# An antibody Fv against a Liquorilactobacillus hordei regulator

A lone phenylalanine sits among the many charged side chains of our site, a stretch of helices and loops on a transcriptional regulator from Liquorilactobacillus hordei. The sequence may represent one domain of the protein.

The target: MKKSTVRKVEDILRDYPKIDRYIEKLEQKARYAAETTTITIDENKALNAFKKQRDVIDDCLNECSKDTEKIIKELYFKRYPQFTLNGIVENHIVSVGHNKAYQLRNNFIEDVAKGMGLYDL

The starting Fv: VH: EVKLLESGPGLVAPSESLSITCTISGFSRNSYRLSWIRQPPGKGLEWLGVIASGGRKDFNSLFKSRLSITRDNSKSQVFLEMDSLQTDDTAMYYCAKESLPIGIYYWGQGTSVTVSS VL: EIVMTQSPKFMSTSIGDRVNITCKATQNINDELTWYQQKPGQSPQALIFLADSRRTGVPARFTGSGSGTDFTLTINNVKSEDLADYFCLQTEDDVLTFGSGTKLEIK

Modelled complex:
């Protein structure tokens, strides 16, 4: 998978903790627009994109192992991560070794890429 | 929009079992993590447990021996069962969608359960 | 399981005052704490995520601080609409635990 695709998925994952707030803000605006004005095409496109991101990531989180979930949470869902991937292993946050931890992270990124239609090669 | 609707028995006799249904809408798939929370009158919130769509469950240890959480994906429903009710199990019971890392963003309106003779 | 000790249980204050509500965890939870407001007759609603990140639409007079084991919700310039119960929730562990709650009254 291309480095640029990996970085894009990682950015999507970093936005995930905020995704429900983004969706709520746009849904409130859409409700208001139905009463007074219409939501723009760009705003409706953004709302649909956020819902797809949330749905894909929720699918992946609900199907992954606890060790995978802990890795993704630490690396992407925290504003101030305390550990690198190696640190997660060395501090016994997960029950797997370094090579397996790397594989779990990469497989999750791949699964999100596939769900988003971004997967290449 | 996400909606969570609890439906429960209202009144239950002591030593009987409680069964509450949560109906979820606003998702195109059954990929959600749903938890149960209760609030005794005038008291705080007690997290009871969670079920993920993949079948993984976690429970509050104080309630684990009396709780069962199950799901029916064809109906978009999650069920809470609690055995051996006592009067101090009287509470408002909520279902909620959990989201990492923030916990709970979407709450149901709650259903009141009274345990009384 | 992680125990959250919340204080005070009850607080009576005046409009314009500053209020501090604290939660203490029995172990390090980093910044993984959410604050909730519950107005009378309503379900709880999130105010602040990850110790200090306000939900969209929450007034700036609500601030969260702390990390590790000690956390504070501060309400500056208290208003009448702030009459509510307030709760913390730790989200570090798979088993979530709430603080005992704080009832805020406006005199």
């Amino acid at each position: 998978m291309k480095k640029s695709t990996v970085r894009k998925v990682e950015d999507i994952l970093r936005d995930y903790p905020k995704i429900d707030r983004y969706i709520e803000k746009l849904e409130q605006k859409a409700r208001y627009a139905a009463e007074t004005t219409t939501i723009t095409i760009d705003e409706n496109k953004a709302l649909n994109a956020f819902k797809k991101q949330r749905d894909v990531i929720d699918d992946c989180l609900n199907e992954c192992s606890k060790d995978t979930e802990k890795i993704i949470k630490e690396l992407y869902f925290k504003r101030y991560p305390q550990f690198t991937l190696n640190g997660i292993v060395e501090n016994h946050i997960v029950s797997v070794g370094h090579n397996k931890a790397y594989q779990l992270r990469n497989n999750f990124i791949e699964d999100v890429a596939k769900g988003m239609g971004l997967y290449d090669l | 929009e996400v909606k969570l609707l609890e439906s429960g028995p209202g009144l239950v006799a002591p030593s009987e079992s409680l069964s509450i249904t949560c109906t979820i809408s606003g998702f195109s798939r059954n990929s959600y993590r749903l938890s149960w929370i209760r609030q005794p009158p005038g008291k705080g919130l007690e997290w009871l447990g969670v079920i993920a769509s993949g079948g993984r469950k976690d429970f509050n240890s104080l309630f684990k021996s009396r709780l069962s959480i199950t799901r029916d994906n064809s109906k978009s429903q999650v069920f809470l069962e609690m055995d051996s009710l006592q009067t101090d199990d009287t509470a408002m019971y909520y279902c909620a969608k959990e989201s990492l890392p923030i916990g709970i963003y979407y709450w149901g309106q709650g259903t009141s359960v009274t345990v009384s003779s | 399981e992680i125990v959250m000790t919340q204080s005070p249980k009850f607080m009576s204050t005046s409009i314009g005052d500053r209020v501090n509500i604290t939660c203490k965890a029995t172990q390090n939870i980093n910044d993984e704490l959410t604050w909730y407001q519950q107005k009378p007759g309503q379900s709880p609603q999130a105010l602040i995520f990850l110790a200090d990140s306000r939900r969209t639409g929450v007034p700036a007079r609500f601030t969260g601080s702390g990390s590790g084991t000690d956390f504070t919700l501060t309400i500056n310039n208290v208003k009448s609409e702030d009459l509510a119960d307030y709760f913390c929730l730790q989200t570090e562990d798979d088993v979530l635990t709430f603080g005992s709650g704080t009832k805020l009254e406006i005199k």

HC and LC mark the binder's heavy and light chains, each numbered sequentially. Every structure and binding outcome here is computed rather than measured. Each round edits the running best, initially the starting design.

## The rim and CDR-H3

Which way does binding move with D to I at HC position 58, in CDR-H2? The prediction shows no real shift, so the starting design stays. The aspartate forms a salt bridge with target K66, while isoleucine finds no lasting partner. That bridge appears dispensable.

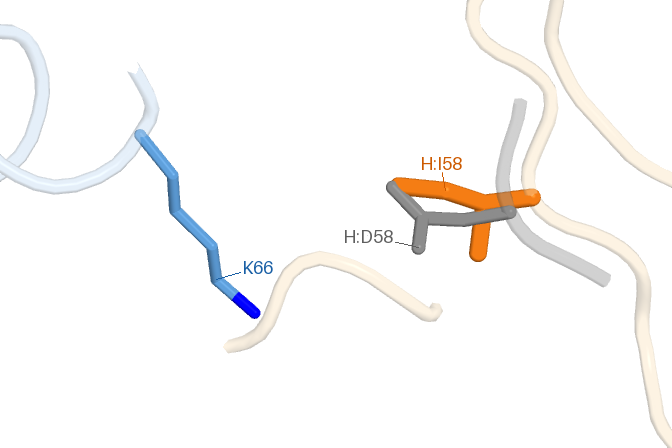
D to I at HC 58 beside target K66, with the old side chain gray, the new one orange and target residues blue. Each close-up shows one of several predicted models, with close polar atoms joined by dashes; the text follows the consensus of the predictions, so the two can differ.

How does N to L at LC position 30, in CDR-L1, affect recognition? Predicted recognition suffers, and we drop the edit. Asparagine hydrogen-bonds to target Q82, whereas leucine only rests against K78 and Q82. This target loop may prefer a polar partner.

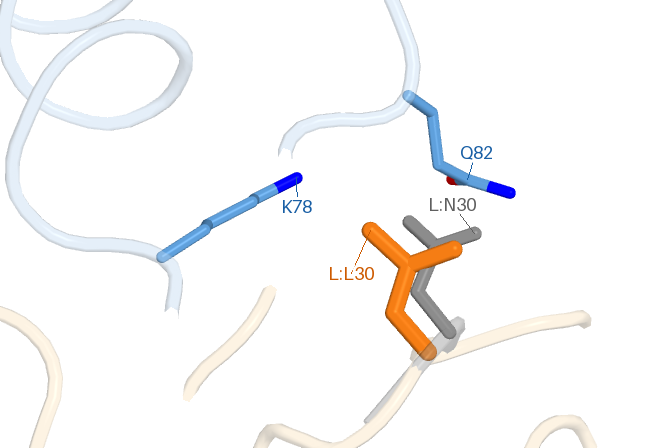
N to L at LC 30, with target K78 and Q82.

What does Y to L at HC position 105, in CDR-H3, do? It leaves predicted binding about the same and is not kept. Tyrosine lies against target D20, R21 and E24 and hydrogen-bonds to E24. Leucine touches only D20, though new contacts elsewhere may compensate.

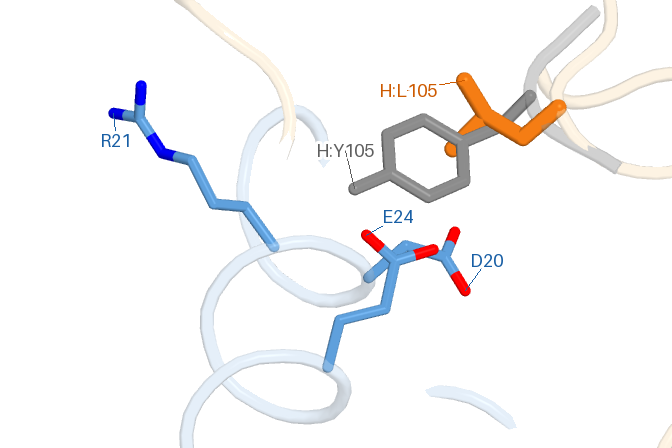
Y to L at HC 105, with target D20, R21 and E24.

Should Y to E at that same HC position bind worse than the running best? Yes, far worse in the prediction, with no reliable placement of the binder. Since leucine is tolerated, losing the ring is an unlikely explanation. More plausibly, target D20 and E24 repel the added negative charge.

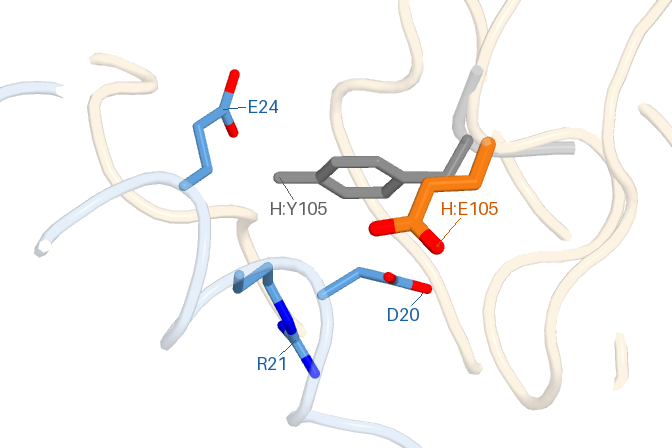
Y to E at HC 105, laid onto the earlier pose, with target D20, R21 and E24.

What happens to complex formation with S to D at HC position 28, in CDR-H1, plus S to A at HC position 99, in CDR-H3? It is predicted to be strongly disfavoured, and the pose becomes uncertain. HC S28 hydrogen-bonds to target D55, which could repel an aspartate, while HC S99 only grazes target D20. We cannot separate the two effects, and neither edit stays.

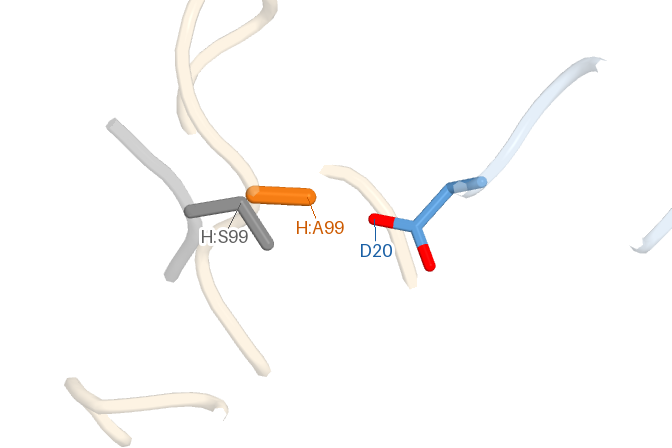
S to A at HC 99, laid onto the earlier pose, with target D20.

Do R to I at HC position 29, in CDR-H1, and T to I at LC position 56, in CDR-L2, make a stronger binder or a weaker one? A much weaker one, by prediction, without a trustworthy pose. The arginine forms a salt bridge with target D59, and the threonine touches target K25. Losing the bridge is a plausible cause, but either edit could be responsible.

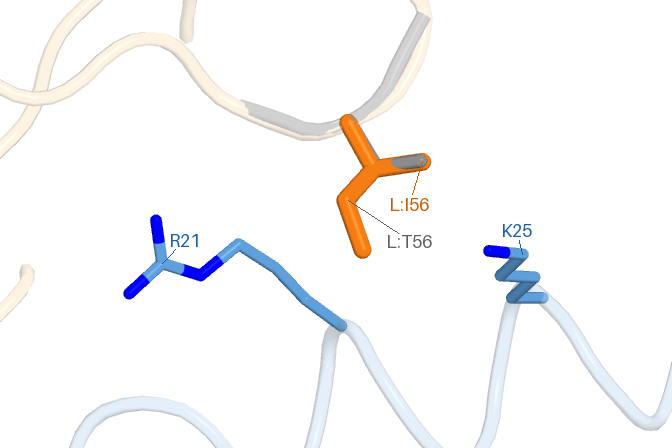
T to I at LC 56, laid onto the earlier pose, with target R21 and K25.

In which direction does S to H at LC position 53, also in CDR-L2, send binding? Predicted binding falls steeply, and no dependable pose emerges. Serine hydrogen-bonds to target R79, with R21 nearby. A bulky ring may not fit between those arginines.

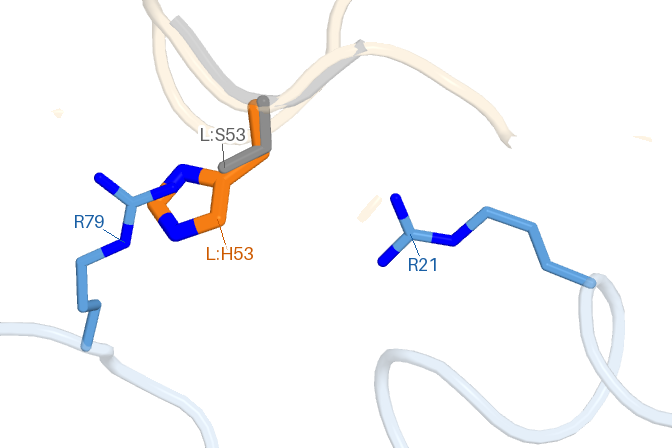
S to H at LC 53, laid onto the earlier pose, with target R21 and R79.

## Around target F77 and L61

What does P to E at HC position 101, in CDR-H3, mean for recognition? It is predicted to suffer, so the starting design still stands. Proline sits against target P17 and F77. Glutamate keeps P17 and gains a salt bridge with target R21, but leaves F77, and some contacts elsewhere disappear. A charge seems a poor exchange for covering this nonpolar patch.

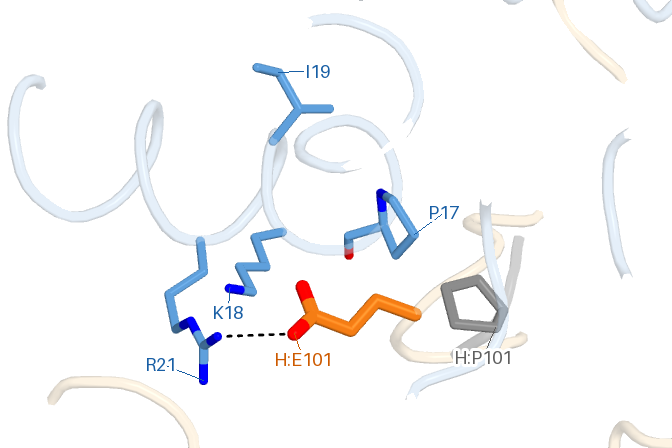
P to E at HC 101, the old binder laid onto the new pose, with target P17, K18, I19 and R21.

What do P to L at HC position 101 and N to D at LC position 30 do together? They enhance predicted binding, and the pair becomes the running best. Leucine keeps target P17 and F77 and also reaches Y16. Aspartate gives up target Q82, lies against K78 and R79, and hydrogen-bonds to the backbone of R79 and Y80. Both look chemically apt, one on a nonpolar patch and one by a basic loop, but neither is tested alone.

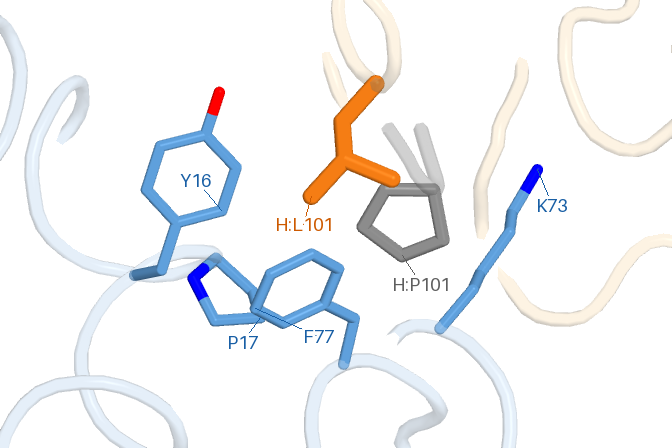
P to L at HC 101, with target Y16, P17, K73 and F77.

Should we expect worse binding from L to V at HC position 100, next door in CDR-H3? No, it is predicted to bind better, and we carry it forward. Leucine touches target L61, E69 and F77; valine keeps L61 and E69 and exchanges F77 for K73. The shorter side chain may fit more comfortably, though the contacts do not settle why.

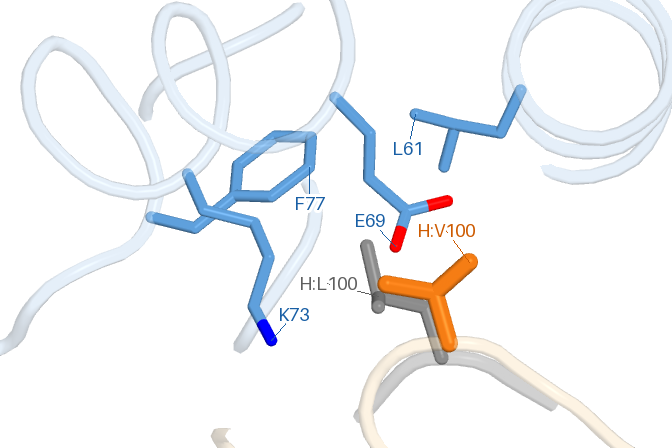
L to V at HC 100, with target L61, E69, K73 and F77.

How does complex formation fare with R to I at HC position 33, in CDR-H1? It is predicted to be heavily disfavoured, with no credible pose. In the running best, this arginine forms a salt bridge with target E69 and hydrogen-bonds to N62 and the backbone of L61. An isoleucine side chain can do none of that.

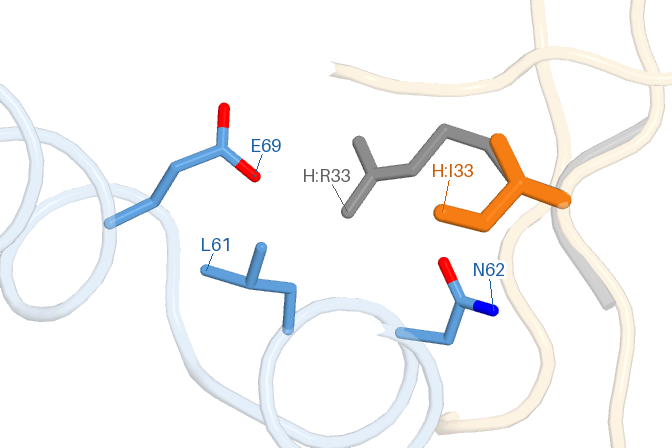
R to I at HC 33, laid onto the earlier pose, with target L61, N62 and E69.

Is the variant with L to W at HC position 101 stronger or weaker? Far weaker, the prediction says, so leucine stays. Tryptophan keeps target P17 and F77 but leaves Y16 for K73 and K78, and the salt bridge from HC R29 to target D59 is lost. The large ring may nudge the whole binder out of register.

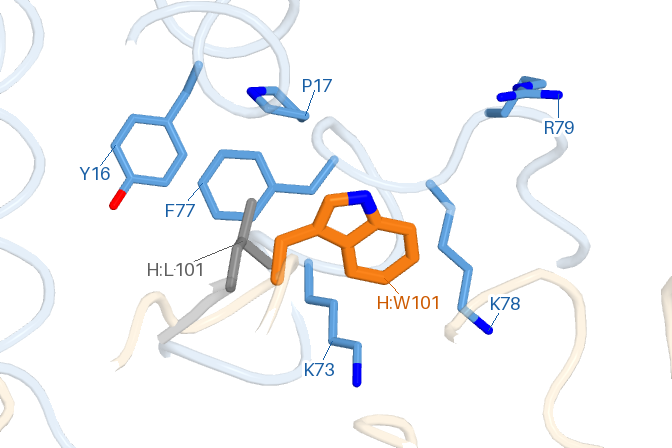
L to W at HC 101, with target Y16, P17, K73, F77, K78 and R79.

## Around target D20 and E69

Does binding go up or down with S to Q at HC position 99? Down, in the prediction, and the edit is dropped. Serine now just brushes target Y16, and glutamine scarcely reaches D20, while HC L101 loses its contact with Y16. The extra length seems to disturb neighbours without securing a partner.

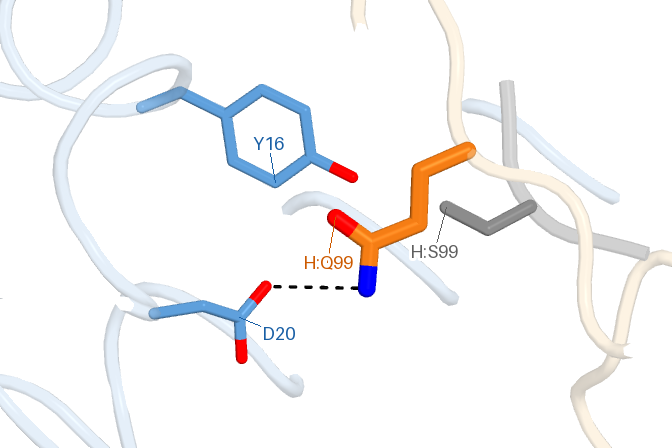
S to Q at HC 99, with target Y16 and D20.

Does F to L at LC position 49, in the framework, alter recognition? Predicted recognition looks essentially the same, and phenylalanine stays. The ring lies against target D20, leucine against R21, and contacts elsewhere are both gained and lost. An aromatic side chain seems optional here.

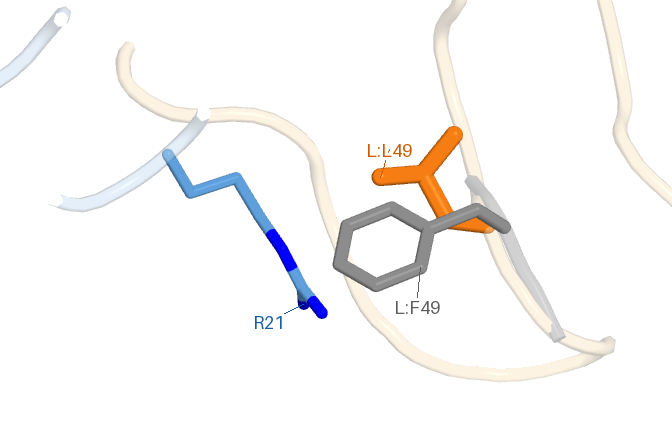
F to L at LC 49, the old binder laid onto the new pose, with target R21.

What does S to R at HC position 99 do to binding? It enhances predicted binding and joins the running best. Where serine hardly meets the target, arginine hydrogen-bonds to Y16 and forms salt bridges with target D20 and D58, apparently outweighing the like charge of nearby target R54. Given the glutamine result, positive charge probably matters as well as reach.

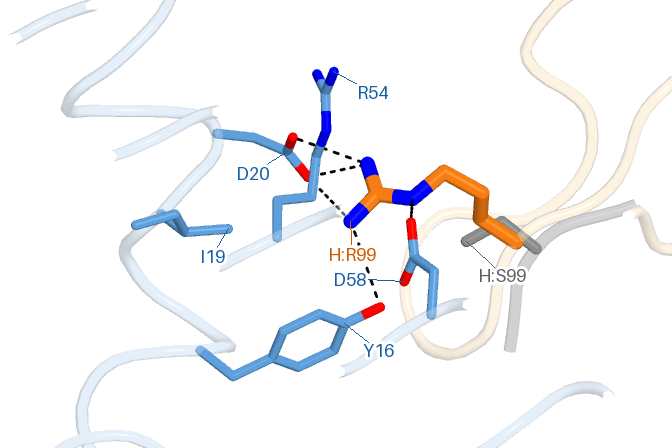
S to R at HC 99, with target Y16, I19, D20, R54 and D58.

Should R to L at HC position 33 bind worse than the running best? Yes, it is predicted to be far worse, and the binder cannot be placed with confidence. Like isoleucine, leucine cannot replace the arginine's bonds to target E69, N62 and the L61 backbone. Both results point to that polar network as an anchor.

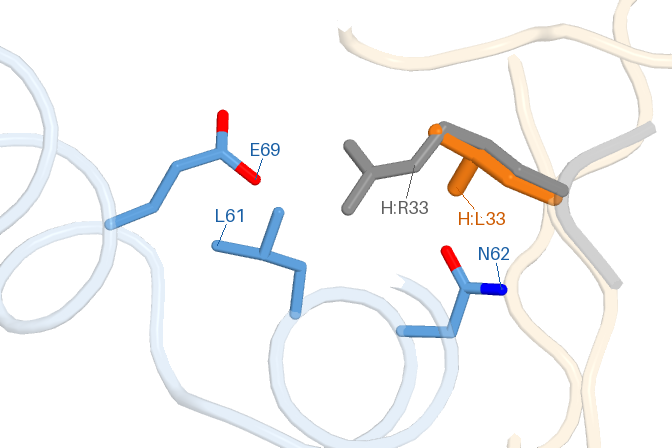
R to L at HC 33, laid onto the earlier pose, with target L61, N62 and E69.

## What the target wants

The best design carries HC R99, V100 and L101 with LC D30. Its modelled interface is confident, and it is predicted to bind far better than the start.

Its sequence: VH: EVKLLESGPGLVAPSESLSITCTISGFSRNSYRLSWIRQPPGKGLEWLGVIASGGRKDFNSLFKSRLSITRDNSKSQVFLEMDSLQTDDTAMYYCAKERVLIGIYYWGQGTSVTVSS VL: EIVMTQSPKFMSTSIGDRVNITCKATQNIDDELTWYQQKPGQSPQALIFLADSRRTGVPARFTGSGSGTDFTLTINNVKSEDLADYFCLQTEDDVLTFGSGTKLEIK

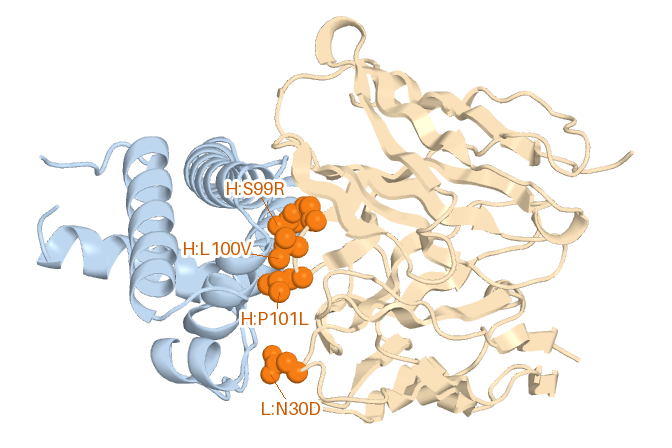
The final complex, target pale blue and binder pale orange, with side chains that differ from the start as orange spheres.

The predictions favor arginines facing the target's acidic residues: HC 33 at E69, and HC 99 between D20 and D58. They favor modest nonpolar side chains in CDR-H3, with valine at HC 100 against target L61 and leucine at HC 101 over target Y16, P17 and F77. On the light chain, they favor keeping the small serine at position 53 and a polar residue at position 30, though the evidence for aspartate there is shared with HC L101. HC 58, HC 105 and LC 49 each tolerate the aliphatic replacement tried.

They argue against aliphatic residues at HC 33, glutamine at HC 99, glutamate or tryptophan at HC 101, glutamate at HC 105, leucine at LC 30 and histidine at LC 53. HC S28, HC R29 and LC T56 are safest left alone, although their edits are tested only in pairs.